# Side-chain recognition between a nanobody and Immunity protein 50

The target is Immunity protein 50 from Streptomyces, or possibly one domain of it. The binder is a nanobody of 126 residues.

Target sequence: MQIKCETWVPSHETRMLDLADIPLVYRDAKESASPTFTWNDLGDEVLIVVVGDDYSTVTLMREDTFYNLAISDSVDMREIQVSGDIAMWPEGQVLPRELGLEVLLRVPDVESLVREYRWEEQ

Starting nanobody: QVQLVESGGGLVQAGDSLRLSCAASGRTFSDFPIAWFRQAPGKEREFVAAIRWKSGKTYYADSVRGRFTISKDNAKNTVNLRMNSLKSEDTAIYYCAAKNPLFYGPMTSEEAYNYWGQGTQVTVSS

The two are predicted to dock like this:
Amino acid sequence: MQIKCETWVPSHETRMLDLADIPLVYRDAKESASPTFTWNDLGDEVLIVVVGDDYSTVTLMREDTFYNLAISDSVDMREIQVSGDIAMWPEGQVLPRELGLEVLLRVPDVESLVREYRWEEQ
Amino acid sequence: QVQLVESGGGLVQAGDSLRLSCAASGRTFSDFPIAWFRQAPGKEREFVAAIRWKSGKTYYADSVRGRFTISKDNAKNTVNLRMNSLKSEDTAIYYCAAKNPLFYGPMTSEEAYNYWGQGTQVTVSS
Repeated sequence: MQIKCETWVPSHETRMLDLADIPLVYRDAKESASPTFTWNDLGDEVLIVVVGDDYSTVTLMREDTFYNLAISDSVDMREIQVSGDIAMWPEGQVLPRELGLEVLLRVPDVESLVREYRWEEQ
Repeated sequence: QVQLVESGGGLVQAGDSLRLSCAASGRTFSDFPIAWFRQAPGKEREFVAAIRWKSGKTYYADSVRGRFTISKDNAKNTVNLRMNSLKSEDTAIYYCAAKNPLFYGPMTSEEAYNYWGQGTQVTVSS
């Protein structure tokens, strides 16, 4: 099973990684390179993790809808780095960096993720 | 990454029909939502219609519901907007946009879209 790791700065680079390699690559990832990890990119369910220096975000696409993992109700907007750009995200959906890794390592068991975590429709 | 090119704009009379096309290339995700927005002179850009690429599910602004139809052509990788019963208030620059799923927001919000075409002018004379 492979995870797509993309970095966008200074240029767009793509690596396909086995799940066993993810903890090391994830820990070494730098926000300055705008890293993104994607499971099942061409499938019916897609998991996408954005990694910052002290945060992460998790987005799940199911049945044509995008959901974000939420850890609080805070709707205050915060800047994050996405695909070499700046995006505004609700603070309650900006996660501890380690939570993104924990979730990513749970693929392909999407049903447990849906059951155990809180998901907000974008 | 994603490049969008609109075509089909022009000058028509009220009551006429017009068809816009948006050619998309360079997609990185299997299901980018594609939308049309428009900007009339002196007004803010507003949502017109959107389509989810995989499911084909469609969404319309109230001002165009029943008159405009958004559709896709998978073979040509294009999204089309058929505009019937055009009114002078439909005069605007029409923009095609694609949503990166990592840009927060619903399909009706322009800040959720990060890929934009150059726009095509539609002018409806009364």

The site lies largely on strands, where the target presents the nonpolar V46, I48, V50, M61, F66, V82, A87 and W89. Its acidic residues include D41, D64, D85 and E121, and it also takes in W8, H12 and the terminal Q122. The nanobody approaches with its three binding loops, CDR1, CDR2 and CDR3. Numbering is sequential along each chain and follows no antibody scheme.

Every structure and every judgment of binding here comes from computation, and none from experiment. Each round makes its swaps in the best design so far and is compared with it.

Round 1. D31L/P33A changes CDR1, where D31 sits near the like charge of target D64 and P33 rests on target F66. The pair is expected to enhance affinity and is carried forward. L31 lies against target V46 and F66, while A33 makes no lasting contact. Trading a repelled carboxylate for a nonpolar contact is a plausible reason, although neither swap is tested alone.

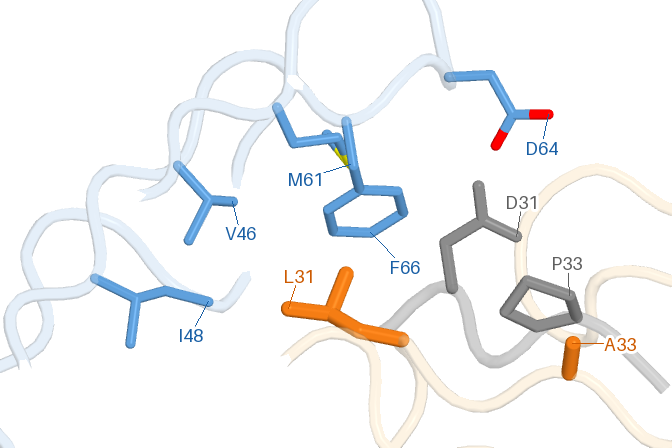
D31L/P33A near target V46, D64 and F66, with old side chains in gray, new ones in orange and target residues in blue. Throughout, dashed lines are the polar contacts of just the one model drawn; the text goes by what most predictions agree on, which may be fewer bonds.

Round 2. P106R replaces a CDR3 proline that only grazes target Q122. The swap is predicted to be harmless but brings no gain, so it is not kept. Arginine grazes the same residue, and its charge apparently finds no partner.

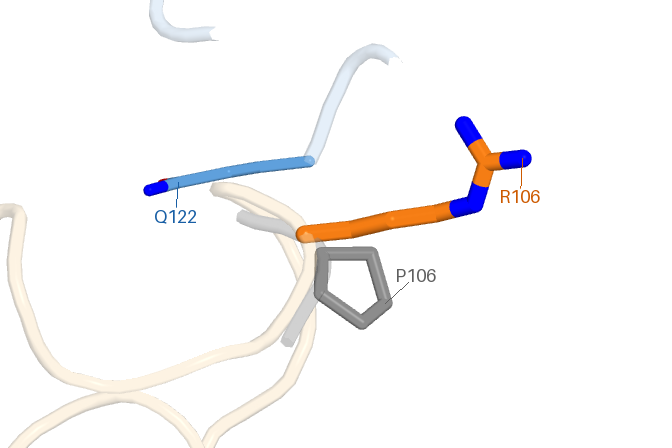
P106R beside target Q122.

Round 3. L31I substitutes an isomer for the CDR1 leucine lying on target V46 and F66. The predicted effect is strongly negative. I31 holds no stable contact, and although binder F29 and F32 find new ones, binder R52 loses its hydrogen bond and packing with target D64. Isoleucine branches next to the backbone, which may prevent the loop from sitting as it does with leucine.

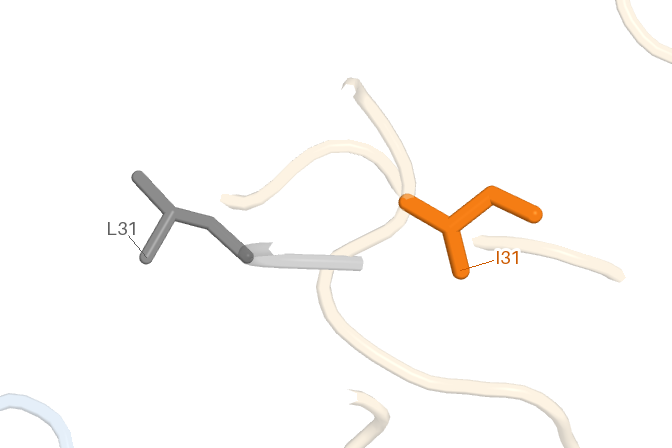
L31I with the old binder laid onto the new pose, and no target residue near enough to draw.

Round 4. S30L/P106R pairs a CDR1 swap, at a serine that brushes target D41, with the CDR3 swap beside target Q122. The combination is computed to be favorable, and both swaps are kept. L30 rests against target D41, and binder K54 gains a hydrogen bond to that residue's backbone, though L31 loses target F66. R106 still only skims Q122. Because P106R alone was neutral, S30L is the likelier source of the gain.

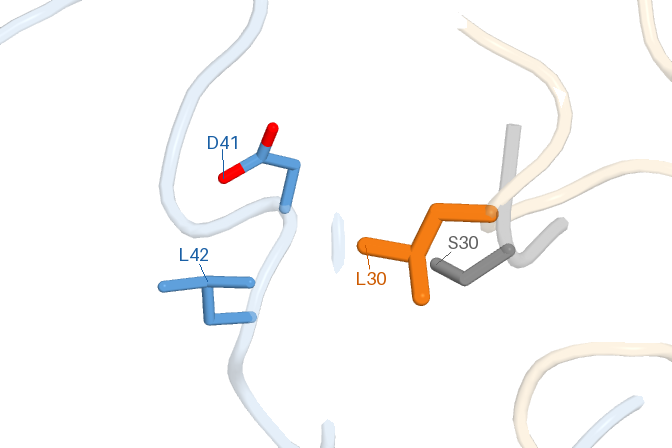
S30L beside target D41 and L42.

Round 5. N100S shortens a CDR3 residue that lightly touches target V82 and S83. This is predicted to be helpful, and it joins the best design so far. S100 has no persistent contact with the target, so the contacts do not explain the improvement.

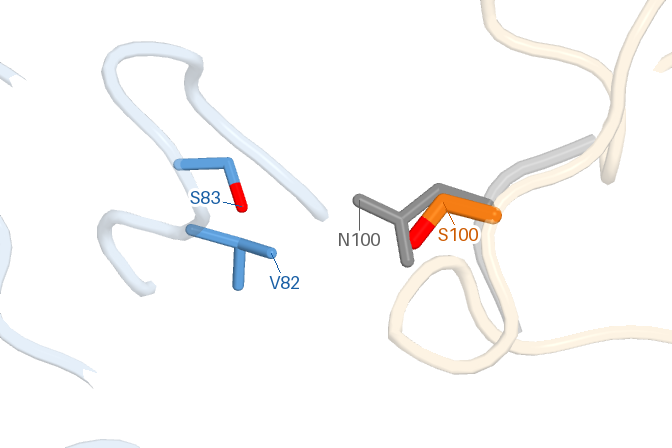
N100S near target V82 and S83.

Round 6. Y104N removes a CDR3 ring that lies against target W89 and P90. The swap is expected to reduce affinity. N104 still meets W89 and adds a hydrogen bond to target Q93, but it loses P90. An exposed hydrogen bond, which must compete with water, probably repays too little of the lost ring surface.

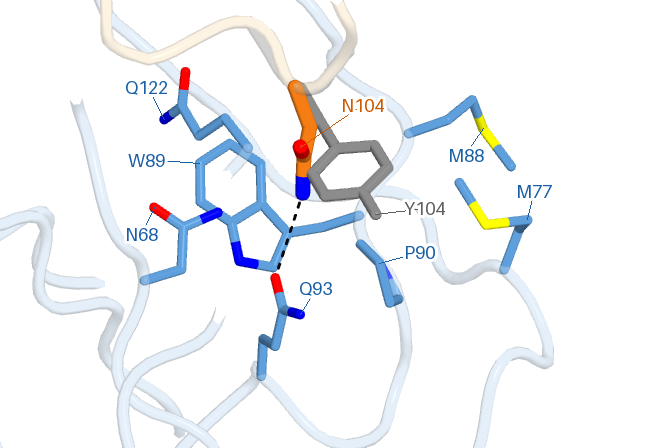
Y104N among target W89, P90 and Q93.

Round 7. T108Y enlarges a CDR3 residue that has no regular partner on the target. The predicted effect is neutral, and the swap is set aside. Y108 also stays clear of the target. Binder R106 gains a salt bridge to target E121 and closer contact with Q122, without a computed benefit.

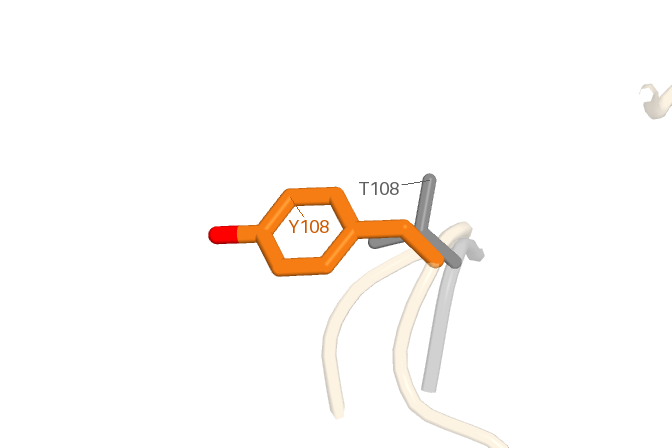
T108Y, with no target residue near enough to draw.

Round 8. K99R/P101R/F103R/R106P alters much of CDR3. K99 hydrogen-bonds to target Q122, as does the backbone of P101, whose ring lies on target I48 and F66. F103 covers target D85 and A87, and R106 skims Q122. The set is computed to be highly unfavorable. The nanobody shifts, and both hydrogen bonds to Q122 disappear. R101 forms a salt bridge with target D41 and R103 bonds to the backbone of target I86, but binder R52 no longer rests on target D64 and F66. The new polar links seem a poor exchange, though no single swap can be blamed.

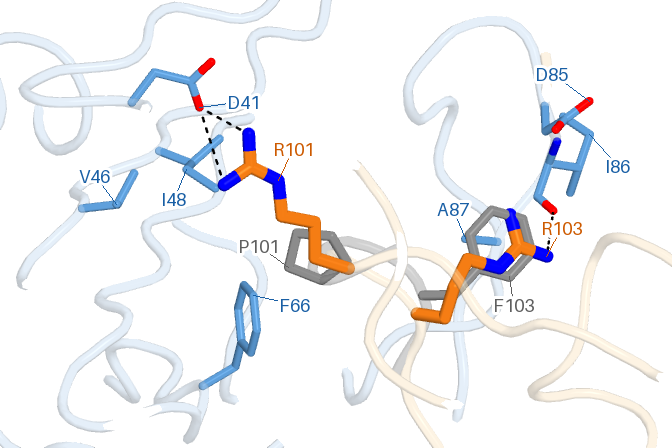
P101R/F103R with target D41, I48, F66, D85, I86 and A87.

Round 9. L31W/Y59R changes the CDR1 leucine on target V46 and a CDR2 tyrosine that hydrogen-bonds to target D64. The predicted effect is negative. W31 spreads over target V46, M61 and F66 and bonds to the backbone of target D41, while binder K54 loses its own bond to that backbone. R59 finds no partner, despite a charge that might suit D64. The lost hydrogen bonds may outweigh the wider contact.

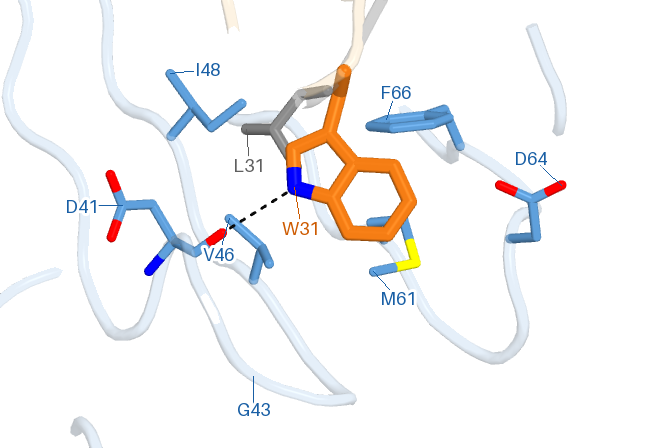
L31W among target D41, V46, M61 and F66.

Round 10. L30S/L31I/I34M/P101R spans CDR1 and CDR3. L30 now only brushes target D41 and L42, L31 rests on target V46, I34 has no stable contact, and P101 meets target I48, F66 and Q122. These swaps are expected to reduce affinity sharply. In a shifted pose, S30 grazes target W8, while I31 and M34 make no lasting contact. R101 leaves its nonpolar patch for target W8 and D41, coming close to the like charge of target K4. L31I was damaging alone and probably contributes here.

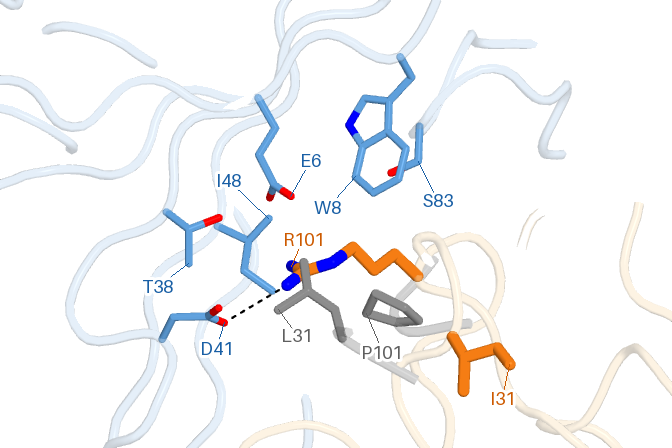
P101R/L31I with the old binder laid onto the new pose, near target W8, D41 and I48.

Round 11. R27Y/S55D/G105L/Y115K touches all three loops. R27 lies on target W8, S55 hydrogen-bonds to target D64, and G105 and Y115 graze target Q122 and D85, respectively. The set is predicted to be very harmful. No reliable arrangement of the complex emerges, so new contacts cannot be read. Placing an aspartate beside target D64 is one chemical suspect among the swaps.

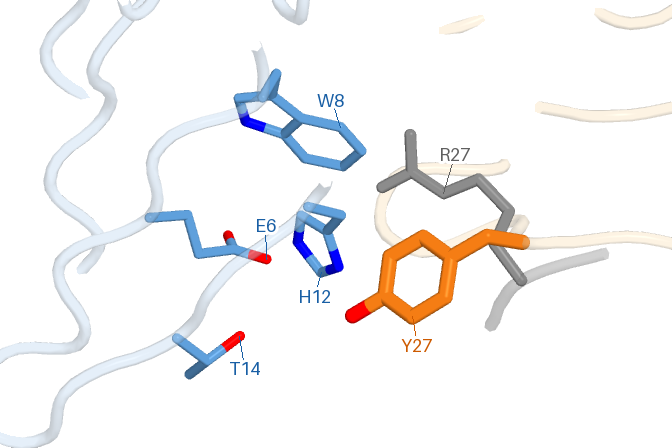
R27Y with target E6, W8, H12 and T14.

Round 12. S55T/Y104A changes the CDR2 serine bonded to target D64 and the CDR3 tyrosine on target W89 and P90. The predicted effect is strongly negative. T55 touches D64 without the hydrogen bond, and binder R52 loses its packing there. A104 still reaches W89 and P90, but a methyl group offers much less surface than a ring. That reading agrees with Y104N, although S55T may share the cost.

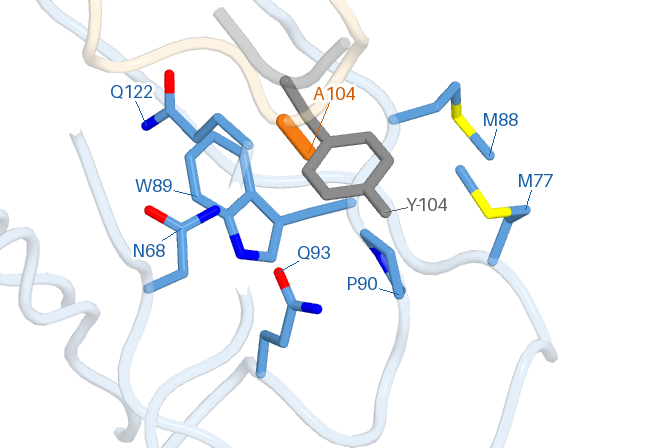
Y104A near target W89, P90 and Q122.

Round 13. L30S/L31I/F103R/E110P alters the CDR1 leucines near target D41 and V46, the CDR3 ring on target D85 and A87, and a CDR3 glutamate with no regular contact. The result is computed to be highly unfavorable. The pose moves, I31 and P110 hold no contact, S30 skims target W8, and R103 only grazes target I86 and Q122. Binder K54 loses its bonds to the backbone of target D41 and G43. With L31I present again, the cost of F103R cannot be separated.

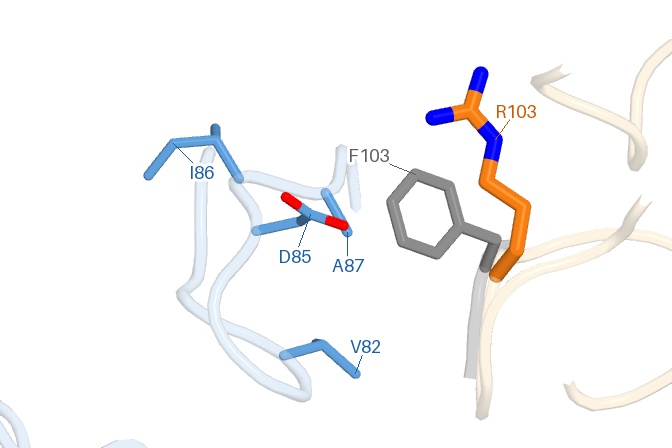
F103R with target V82, D85, I86 and A87.

Round 14. L102V/G105A lies within CDR3. L102 nestles among target I48, V50 and V82 while its backbone bonds to target W89, and G105 brushes target Q122. The pair is expected to reduce affinity greatly. V102 keeps the same nonpolar neighbors but loses the backbone bond, and A105 has no lasting contact. The shorter valine may pull the loop out of position, or the loop may need glycine's flexibility.

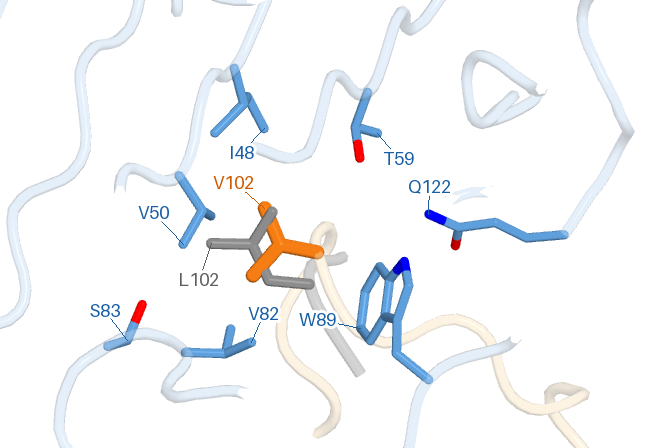
L102V among target I48, V50, V82 and W89.

Round 15. F103Y/M107P/T108Y/Y115Q also changes CDR3. F103 covers target D85 and A87, Y115 grazes D85, and M107 and T108 have no stable contacts. The set is predicted to be helpful, and all of it is carried forward. Y103 lies on target V82 and A87 and hydrogen-bonds to D85, while the other new residues stay off the target. Binder R106 gains a bond to the backbone of target E121. Tyrosine suits a nonpolar patch with an acidic edge, but the indirect swaps could also contribute by shaping the loop.

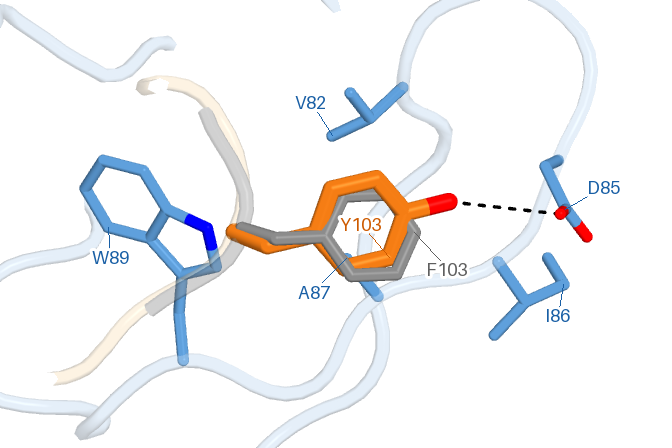
F103Y with target V82, D85 and A87.

Round 16. L31Q/L102N puts amides in place of the CDR1 leucine on target V46 and the CDR3 leucine among target I48, V50 and V82. The predicted effect is severely negative. The nanobody has no dependable modelled position. Both sites are nonpolar, so the amides would probably give up water without finding good replacement partners.

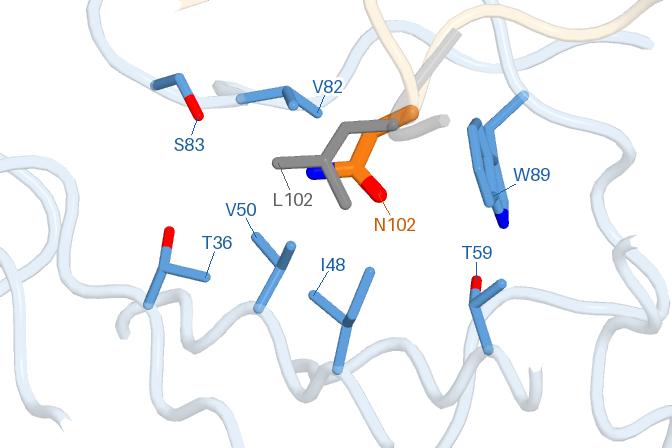
L102N with target I48, V50, V82 and W89.

Round 17. K99R keeps the charge of the CDR3 lysine that hydrogen-bonds to target Q122. It is predicted to be very harmful, and the complex cannot be modelled with confidence. Arginine also lost this bond in round 8, which suggests that its longer, broader side chain does not fit where lysine does.

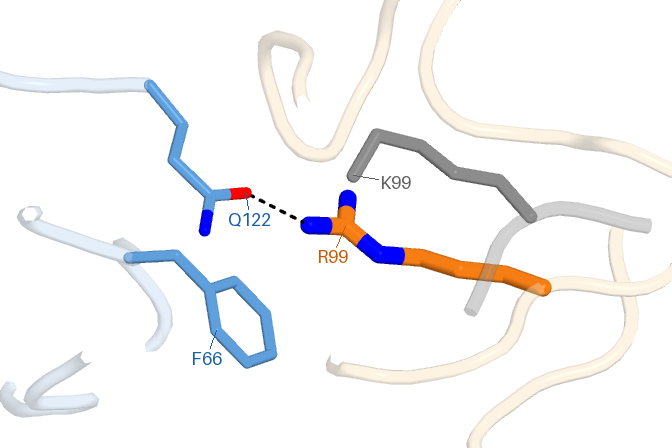
K99R near target F66 and Q122.

Round 18. L31W/Y103I changes the CDR1 leucine on target V46 and the CDR3 tyrosine that meets target V82, D85 and A87. The pair is computed to be highly unfavorable. W31 repeats its contacts from round 9, and binder K54 again loses its bond to the backbone of target D41, which suggests competition. Binder R52 loses its bond to the backbone of target D64. I103, lacking both ring and hydroxyl, only skims target A87, W89 and Q122.

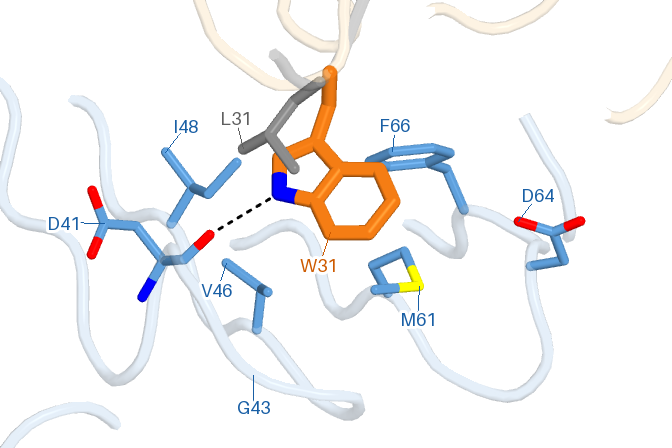
L31W near target D41, V46, M61 and F66.

The overall best is the design from round 15, which carries S30L/D31L/P33A/N100S/F103Y/P106R/M107P/T108Y/Y115Q. Its interface is modelled with confidence, and it is predicted to bind far better than the starting nanobody.

Final nanobody: QVQLVESGGGLVQAGDSLRLSCAASGRTFLLFAIAWFRQAPGKEREFVAAIRWKSGKTYYADSVRGRFTISKDNAKNTVNLRMNSLKSEDTAIYYCAAKSPLYYGRPYSEEAYNQWGQGTQVTVSS

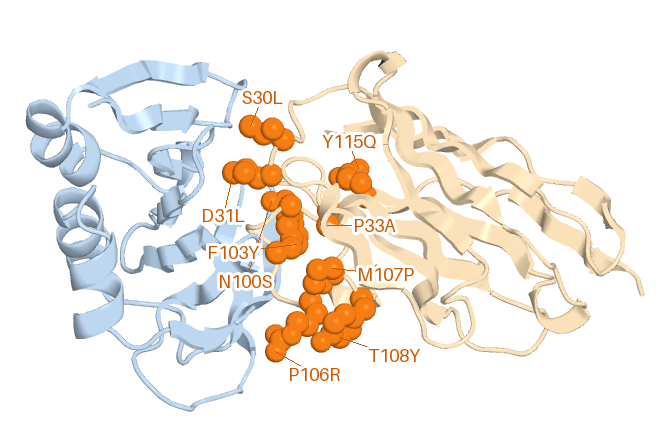
The whole final complex, with the target pale blue, the binder pale orange and side chains that differ from the start as orange spheres.

Against this target, the predictions favor a CDR3 that lays nonpolar and aromatic side chains on the strands. Binder P101 covers target I48 and F66, L102 sits among target I48, V50 and V82, and Y104 lies on target W89 and P90. At binder position 103, the favored design has a tyrosine, whose ring meets target V82 and A87 and whose hydroxyl can reach D85. In CDR1, leucine is preferred at 31, against target V46, and probably at 30.

Polar contacts surround this core. Binder K99 bonds to target Q122, R106 pairs with target E121, and R27 meets target W8 and H12. In CDR2, R52 and S55 engage target D64, while K54 bonds to the backbone of target D41, L42 and G43.

Single swaps give the clearest predicted warnings: isoleucine at binder position 31, arginine at 99 and asparagine at 104. Combined swaps also argue, less firmly, against tryptophan at 31, shorter residues at 102, arginine at 101 or 103, and acidic residues facing target D64. In these predictions, a similar side chain is not necessarily a safe substitute, and a new contact may be worth less than the ones it displaces.